# Editing a Minibinder for a DUF6323 Family Protein

The target is a DUF6323 family protein from *Terrisporobacter* sp.

Target sequence: MVKLTNNIILSSLQKNAMIAYKNEILKINDRSSVYGLTLTPDDVEEVIKSRGYSLKTYGRIDLNMDATKKIINKIYTSQYTDKDDYVEVINELQDVFYYLKNETLDKISDDEIIDLIGEFYEKSSGRIDNIENLAEKFAMDFKCKRVNIDE

Starting binder: MERRYRKYDNKEDAREDLLELLDEFIEEYFKEKEEGIKNGDPYADITLEEKLKYFQKFYVLPYLPYLDE

The two are predicted to dock like this:
């Protein structure tokens, strides 16, 4: 009886959590539309799916749910963000975020990684392949410094 | 142990773990409320509905990628 009730409660919480999260991302349109950048409800659904794929790929549960919103907030003011690439860039930067968390063993805070991603985005002029190269180099340098320090 | 929460073989296992967390969370709510009433704590009046909004945001939402599909 209690477990059946809690099963029903959980199902309701799942539905409400997804709706609330979609709406939080959609609200960024209120600011980003000034720059000609909007996400449709289908775009937001794709972004959420891509986040889920990145989390599964890197074996993570993201207890701080702000990373996607912080990535979007980081890039919609950039001269390099184009409406035709907007969703693709968001999805790729989500993947870079979780890649860096794993490669640095969570020793760099979420906000520091967001700042690095913004820095890589500007240095690469928004080119995804260059962003990935910068992230890989940073991860390699981070690992080399950790090995040298431990000696 | 934490790696188990991040990697599930199927969505039923992830949902079962989340349900166990919810069961423990609700049980703890009633224990804390009962103790607060016994101790005369004026802040013992937080509702289960308010507590469940916290669970939704901080427990359910992070698990959603493992519950879909």
């Amino acid at each position: 009886m209690v477990k059946l009730t809690n099963n029903i409660i959980l199902s309701s919480l799942q539905k409400n959590a997804m709706i609330a999260y979609k709406n939080e991302i959609l609200k960024i349109n209120d600011r980003s539309s000034v720059y000609g950048l909007t996400l449709t409800p289908d775009d937001v659904e794709e972004v959420i799916k891509s986040r889920g794929y990145s989390l599964k790929t890197y074996g993570r549960i993201d207890l701080n749910m702000d990373a996607t919103k912080k990535i979007i907030n980081k890039i919609y003011t950039s001269q390099y963000t184009d409406k035709d690439d907007y969703v693709e860039v968001i999805n790729e930067l989500q993947d870079v975020f979780y890649y860096l968390k794993n490669e640095t063993l969570d020793k760099i805070s979420d906000d520091e990684i967001i700042d690095l991603i913004g820095e890589f985005y500007e240095k690469s002029s928004g080119r995804i392949d260059n962003i990935e190269n910068l992230a890989e180099k940073f991860a390699m340098d981070f690992k080399c410094k950790r090995v040298n320090i431990d000696e | 142990m934490e790696r188990r929460y991040r990697k599930y073989d199927n969505k039923e296992d992830a949902r079962e773990d989340l349900l166990e967390l919810l069961d423990e969370f609700i049980e703890e709510y009633f224990k804390e409320k009962e103790e607060g009433i016994k101790n005369g704590d004026p802040y013992a009046d937080i509702t289960l509905e308010e507590k469940l909004k916290y669970f939704q945001k901080f427990y359910v939402l992070p698990y959603l990628p493992y519950l879909d599909e």

Every structure and binding outcome here comes from prediction, and none from measurement.

## Candidate 1

The first edits to the binder are Leu19→Phe, Leu22→Met and Leu52→Tyr. In its first helix, Leu19 touches target Asn6, Asn7 and Leu10, and Leu22 touches target Asn6, Ile9 and Leu10. Leu52, in its second helix, meets target Ile9 and Leu13.

Where these edits are made, predicted affinity falls steeply, and the starting binder remains the current lead. No reliable complex emerges. Two aromatic rings may crowd a surface that leucines fit, though no single edit can be blamed.

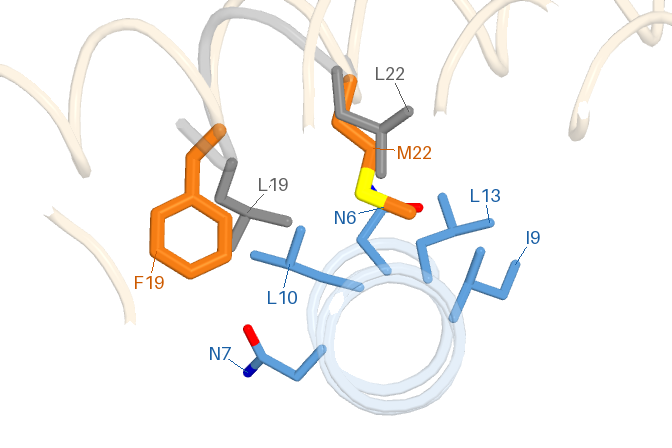
Leu19→Phe and Leu22→Met near target Asn6, Asn7, Ile9, Leu10 and Leu13, with old side chains gray, new ones orange and target residues blue. Each close-up shows one of several predicted models, with close polar atoms joined by dashes; only those that persist from model to model count as bonds in the text.

## Candidate 2

Next come Arg15→Ser, Leu52→Val and Tyr66→Met. Arg15 hydrogen-bonds to target Asn7, Ser11 and Gln14, while Leu52 covers target Ile9 and Leu13. Tyr66 lies against target Lys56, Arg60 and Ile61 and bonds to the Arg60 backbone.

This variant is predicted to be a much worse binder than the current lead, and its placement is uncertain. Serine probably cannot span arginine's network, valine is shorter than leucine, and methionine lacks tyrosine's hydroxyl.

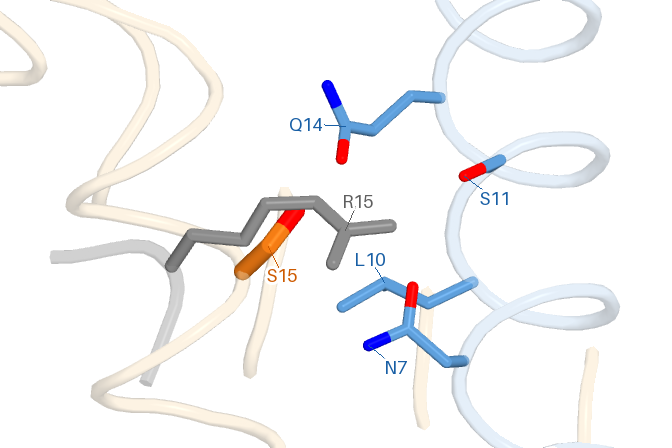
Arg15→Ser beside target Asn7, Leu10, Ser11 and Gln14.

## Candidate 3

The edit Glu2→Asn changes a loop residue with no lasting hold on the target.

Here the call is that predicted binding is flat, so the edit is not kept. Asn2 also stays free, although binder Lys7 now reaches target Gly59. Removing a charge away from the interface seems to matter little.

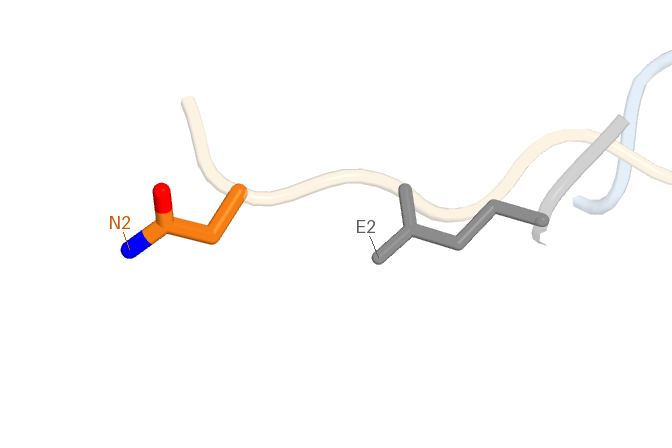
Glu2→Asn, with no target residue close enough to draw.

## Candidate 4

Arg3→Tyr alters the binder's strand, where Arg3 has no stable target partner.

Relative to the current lead, this does essentially nothing to computed binding, and it is set aside. Tyr3 grazes target Arg60, while binder Leu19 loses touch with target Asn7. Such a glancing contact probably buries little surface.

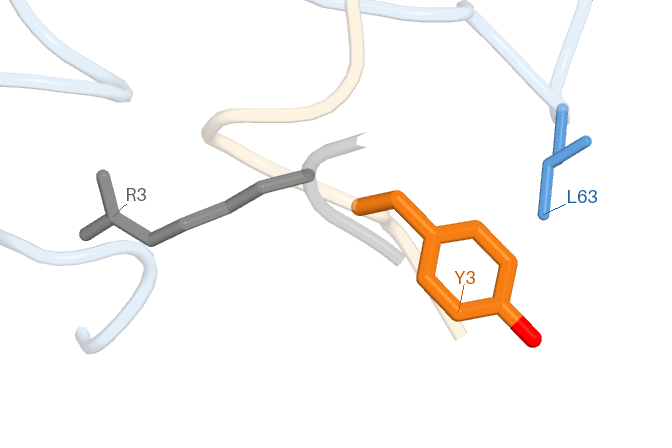
Arg3→Tyr near target Leu63.

## Candidate 5

Leu52→Phe, Leu61→Glu and Leu64→Phe all sit in the binder's second helix. On the target, Leu52 meets Ile9 and Leu13; Leu61 meets Ala17, Tyr21 and Met65; and Leu64 meets Gln14, Ala17 and Met18.

With these edits, modelled affinity drops sharply, and they are discarded. The binder cannot be placed with confidence. A charge against largely nonpolar residues could be costly, as could either bulky ring.

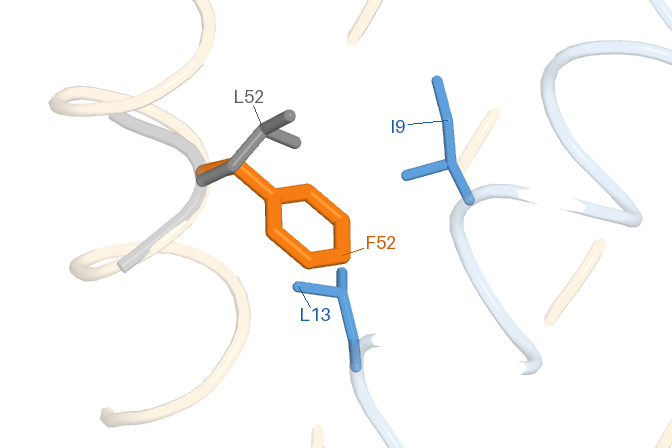
Leu52→Phe beside target Ile9 and Leu13.

## Candidate 6

Leu52→Ile swaps the residue facing target Ile9 and Leu13 for its isomer.

The variant is expected to be a far worse binder than the current lead, with no dependable binding mode. Because this edit stands alone, it shows that matching size and hydrophobicity is insufficient here. Isoleucine branches closer to the backbone, which may spoil the fit or strain the helix.

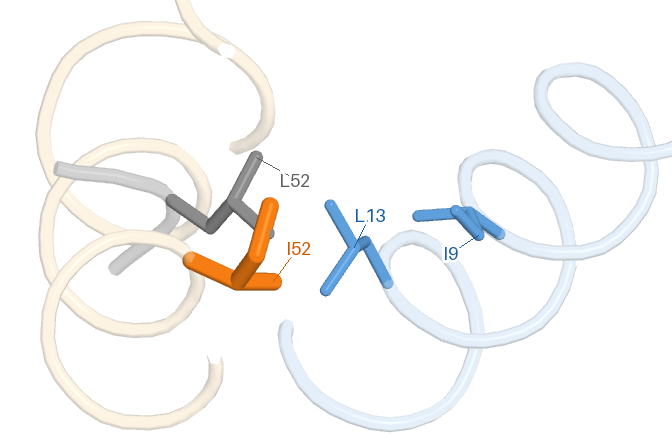
Leu52→Ile beside target Ile9 and Leu13.

## Candidate 7

The edits are Tyr5→Leu, Leu18→Met and Leu19→Ile. Tyr5 has no regular target contact, Leu18 touches target Leu10, and Leu19 touches target Asn6, Asn7 and Leu10.

The prediction is that binding is flat, so the current lead stays. Leu5 remains free, Met18 keeps target Leu10, and Ile19 keeps only target Asn7. Binder Leu52 loses target Ile9, but binder Phe55 gains target Leu13 and binder Asp68 hydrogen-bonds to target Gln14. Gains and losses may cancel.

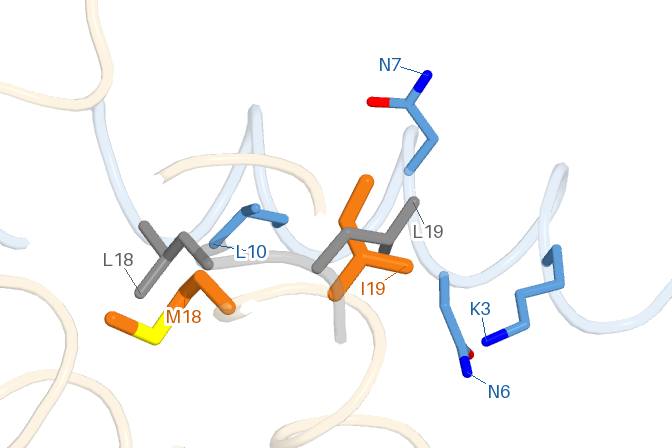
Leu19→Ile and Leu18→Met near target Lys3, Asn6, Asn7 and Leu10.

## Candidate 8

Arg6→Lys, Leu18→Tyr and Val60→Ala come together. Arg6, in a loop, rests on target Gly59 and Ile61. Leu18 touches target Leu10, and Val60 touches target Leu13 and Gln14.

These edits greatly reduce predicted binding and are dropped. No trustworthy arrangement is found. Tyrosine may overfill one hydrophobic site while alanine underfills another.

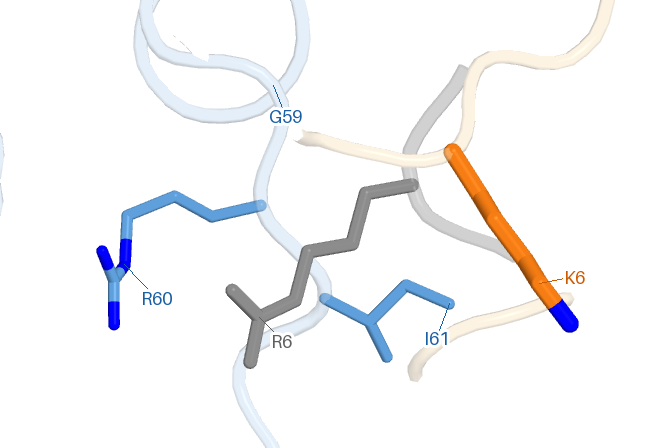
Arg6→Lys beside target Gly59, Arg60 and Ile61.

## Candidate 9

Gln56→Tyr, Tyr63→Asn and Pro65→Asp change the binder's second helix. Gln56 lies along target Leu13, Asn16 and Ala17, and Tyr63 against target Ile61. Pro65 meets target Gly52 and Leu55, and its backbone bonds to target Lys56.

Where these edits are made, expected affinity plunges, leaving the current lead in place. The docking is unresolved. Replacing two rings with small polar groups plausibly sacrifices packing, and tyrosine may crowd position 56.

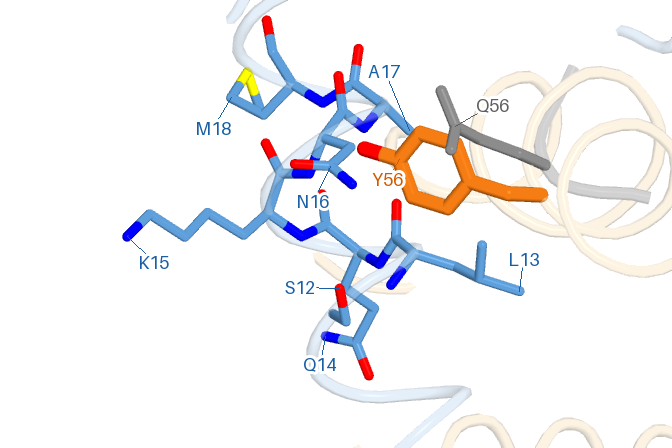
Gln56→Tyr near target Leu13, Asn16 and Ala17.

## Candidate 10

Now consider Arg6→His, Leu18→Lys and Asp23→Ala. Arg6 touches target Gly59 and Ile61, Leu18 touches target Leu10, and Asp23 hydrogen-bonds to target Asn6.

The variant is modelled as a much worse binder than the current lead, without a settled position on the target. Alanine cannot supply the side-chain hydrogen bond, and lysine brings charge to a nonpolar contact. Either may contribute.

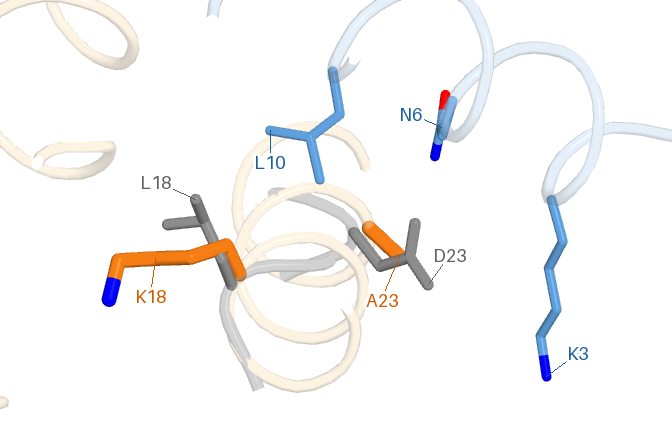
Asp23→Ala and Leu18→Lys near target Lys3, Asn6 and Leu10.

## Candidate 11

The edits are Leu19→Lys, Phe58→Asn and Pro62→Gly. Leu19 touches target Asn6, Asn7 and Leu10. Phe58 only brushes target Leu63, and Pro62 sits against target Leu63 and Met65.

Here the call is that predicted binding is up, and this candidate becomes the current lead. Lys19 lies along target Asn6 and Asn7, Asn58 meets target Asn64, and Gly62 skims target Arg51, Ile61 and Asp62. Polar side chains may suit those asparagines, and glycine may let the chain settle differently, but the contributions cannot be separated.

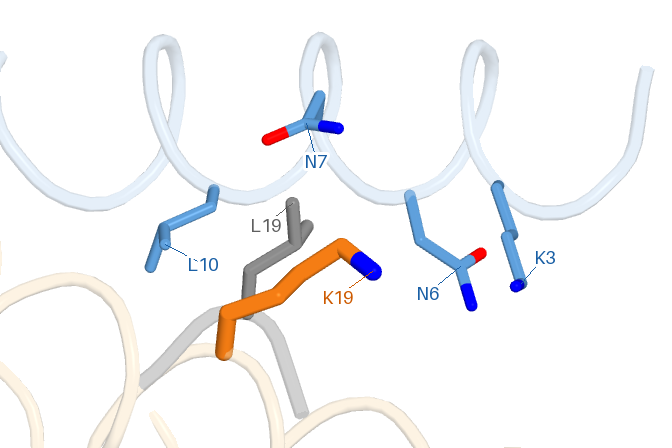
Leu19→Lys near target Lys3, Asn6, Asn7 and Leu10.

## Candidate 12

Arg4→Ile, Lys7→Gln and Leu67→His follow. In the current lead, Arg4 pairs backbone to backbone with target Ile61 and also bonds to the target's Leu63 backbone. Lys7 touches target Gly59, and Leu67 touches target Gln14.

The edits reduce computed binding severely and are not retained. No convincing complex forms in the model. Isoleucine can still pair through its backbone but offers no side-chain hydrogen bond, which may be part of the cost.

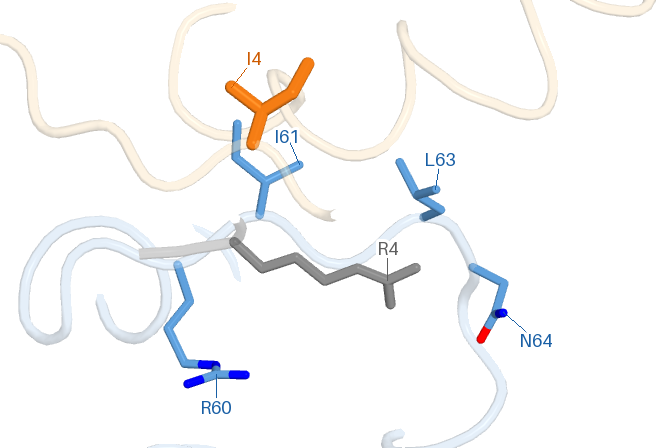
Arg4→Ile near target Arg60, Ile61, Leu63 and Asn64.

## Candidate 13

Glu2→Asn and Arg3→Tyr return, joined by Tyr59→Val. Neither Glu2 nor Arg3 holds the target steadily, and Tyr59 just grazes target Leu63.

With these edits, predicted affinity climbs, and all three enter the current lead. Asn2 lightly touches target Ile61, Asp62 and Leu63, and Tyr3 brushes target Arg60, Ile61 and Leu63. Val59 still grazes target Leu63, while binder Lys57 approaches the similarly charged target Lys69.

These faint contacts do not explain the gain well. The first two edits were individually neutral earlier, so valine, the combination or the changed background could be responsible.

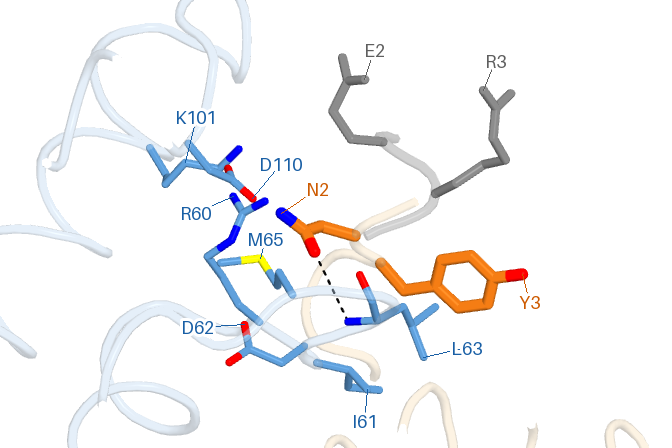
Arg3→Tyr and Glu2→Asn near target Arg60, Ile61, Asp62 and Leu63.

## Candidate 14

The edits are Arg15→Phe, Leu52→Phe and Leu61→Pro. Arg15 hydrogen-bonds to target Asn7 and Ser11 and touches target Leu10. Leu52 covers target Ile9 and Leu13, and Leu61 meets target Tyr21.

This variant is predicted to be a far worse binder than the current lead, and its orientation is undetermined. Phenylalanine cannot reproduce arginine's hydrogen bonds, the sensitive Leu52 is gone, and proline may distort the helix.

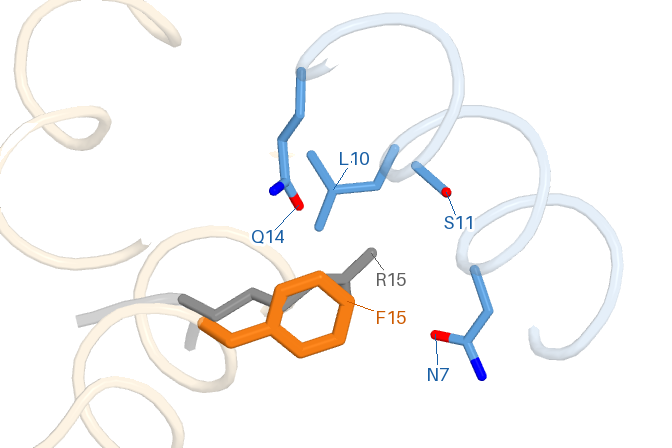
Arg15→Phe beside target Asn7, Leu10, Ser11 and Gln14.

## Candidate 15

Next are Leu22→Val, Gln56→Glu and Leu67→Gln. On the target, Leu22 touches Ile9 and Leu10; Gln56 touches Leu13, Asn16 and Ala17; and Leu67 touches Gln14.

The call is that modelled binding is down sharply, so the current lead stands. No firm placement results. Valine may fall short of its hydrophobic partners, and glutamate may bury a charge with no positive partner.

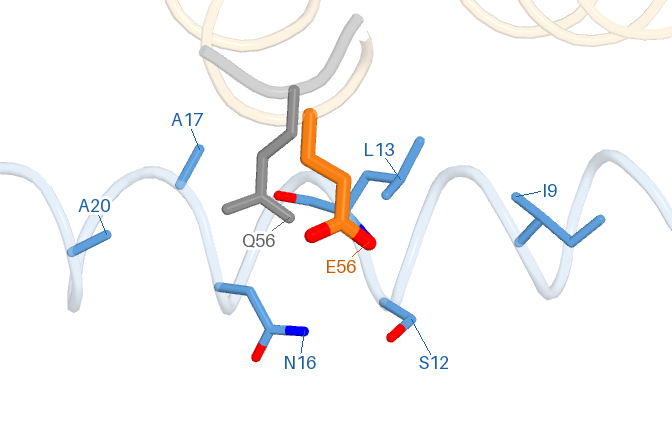
Gln56→Glu near target Leu13, Asn16 and Ala17.

## Candidate 16

Arg6→Val changes a loop residue that, in the current lead, no longer makes persistent contact with the target.

This edit improves predicted binding and is carried forward. Val6 forms a backbone-to-backbone hydrogen bond with target Gly59 and nestles against target Ile61. Valine favors extended backbones, so it plausibly prolongs the strand pairing while offering a nonpolar surface. Lysine and histidine lack that branched shape, though they were tested only alongside other edits.

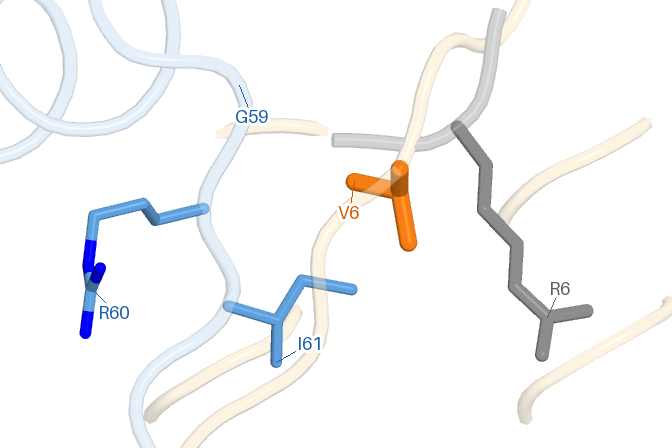
Arg6→Val beside target Gly59, Arg60 and Ile61.

## Candidate 17

The edits are Ile26→Thr, Leu52→Trp and Asn58→Tyr. Ile26 brushes target Asn6 and Ile9, and Leu52 covers target Ile9 and Leu13. Asn58 lies against target Asn64, their backbones hydrogen-bonded.

Where these edits are made, computed affinity falls heavily, and they are rejected. Trp52 keeps both partners, but Thr26 disengages and Tyr58 merely grazes target Leu63. Binder Met1 gains target Leu63, and binder Lys57 leaves target Lys69. Meanwhile, binder Lys19 loses target Asn6 and binder Phe55 loses target Leu13. The larger rings may displace their neighbors, and losing the Asn64 bond may add to the cost.

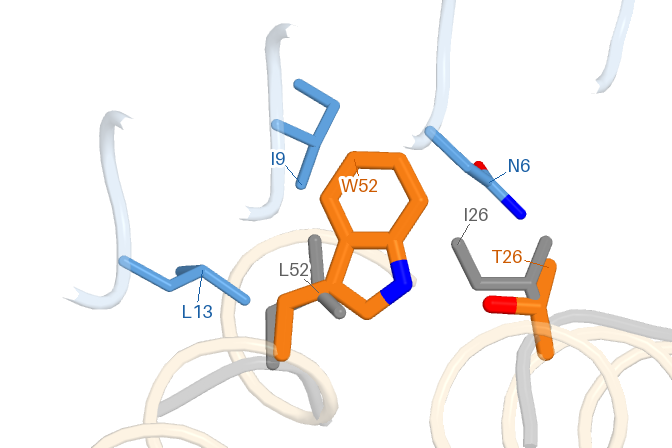
Leu52→Trp and Ile26→Thr near target Asn6, Ile9 and Leu13.

## What the target wants

Candidate 16 is the best design overall, with a confidently modelled interface and far better predicted binding than the start. It carries Glu2→Asn, Arg3→Tyr, Arg6→Val, Leu19→Lys, Phe58→Asn, Tyr59→Val and Pro62→Gly.

Final binder: MNYRYVKYDNKEDAREDLKELLDEFIEEYFKEKEEGIKNGDPYADITLEEKLKYFQKNVVLGYLPYLDE

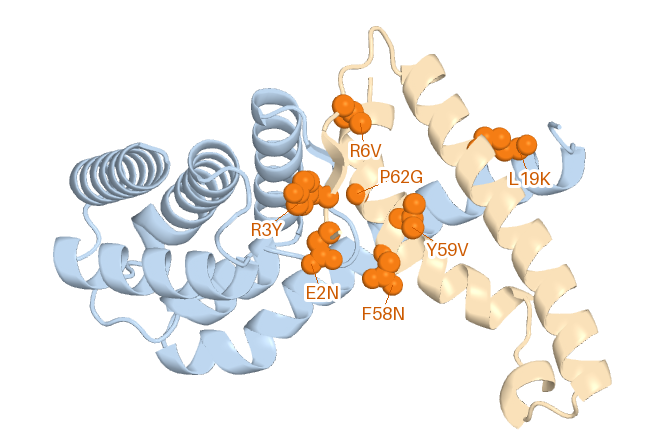
The final complex, with the target pale blue, the binder pale orange and side chains that differ from the start as orange spheres.

The predictions favor closely fitted hydrophobic side chains along the target helix bearing Ile9, Leu10, Leu13 and Ala17, supplied by binder Leu18, Leu22, Leu52, Phe55, Val60 and Leu64. Binder Leu61 extends this surface to target Tyr21, and neutral Gln56 lies alongside. At the polar rim, they favor binder Arg15 bonding to target Asn7, Ser11 and Gln14, and binder Asp23 bonding to target Asn6. Position 19 accommodates lysine.

They also favor backbone pairing. Binder Asn2, Arg4 and Val6 bond to target Leu63, Ile61 and Gly59 respectively, and binder Asn58 to target Asn64. Tyrosines surround this strand: binder Tyr3 and Tyr5 engage target Arg60 and Asp106, Tyr63 covers target Ile61, and Tyr66 bonds to the backbone of target Leu55 and Arg60.

The clearest thing to avoid is replacing binder Leu52, where even isoleucine alone is predicted to be very costly. The predictions also disfavor removing Arg15 or adding charges or large rings to the hydrophobic face, although those warnings rest on combined edits.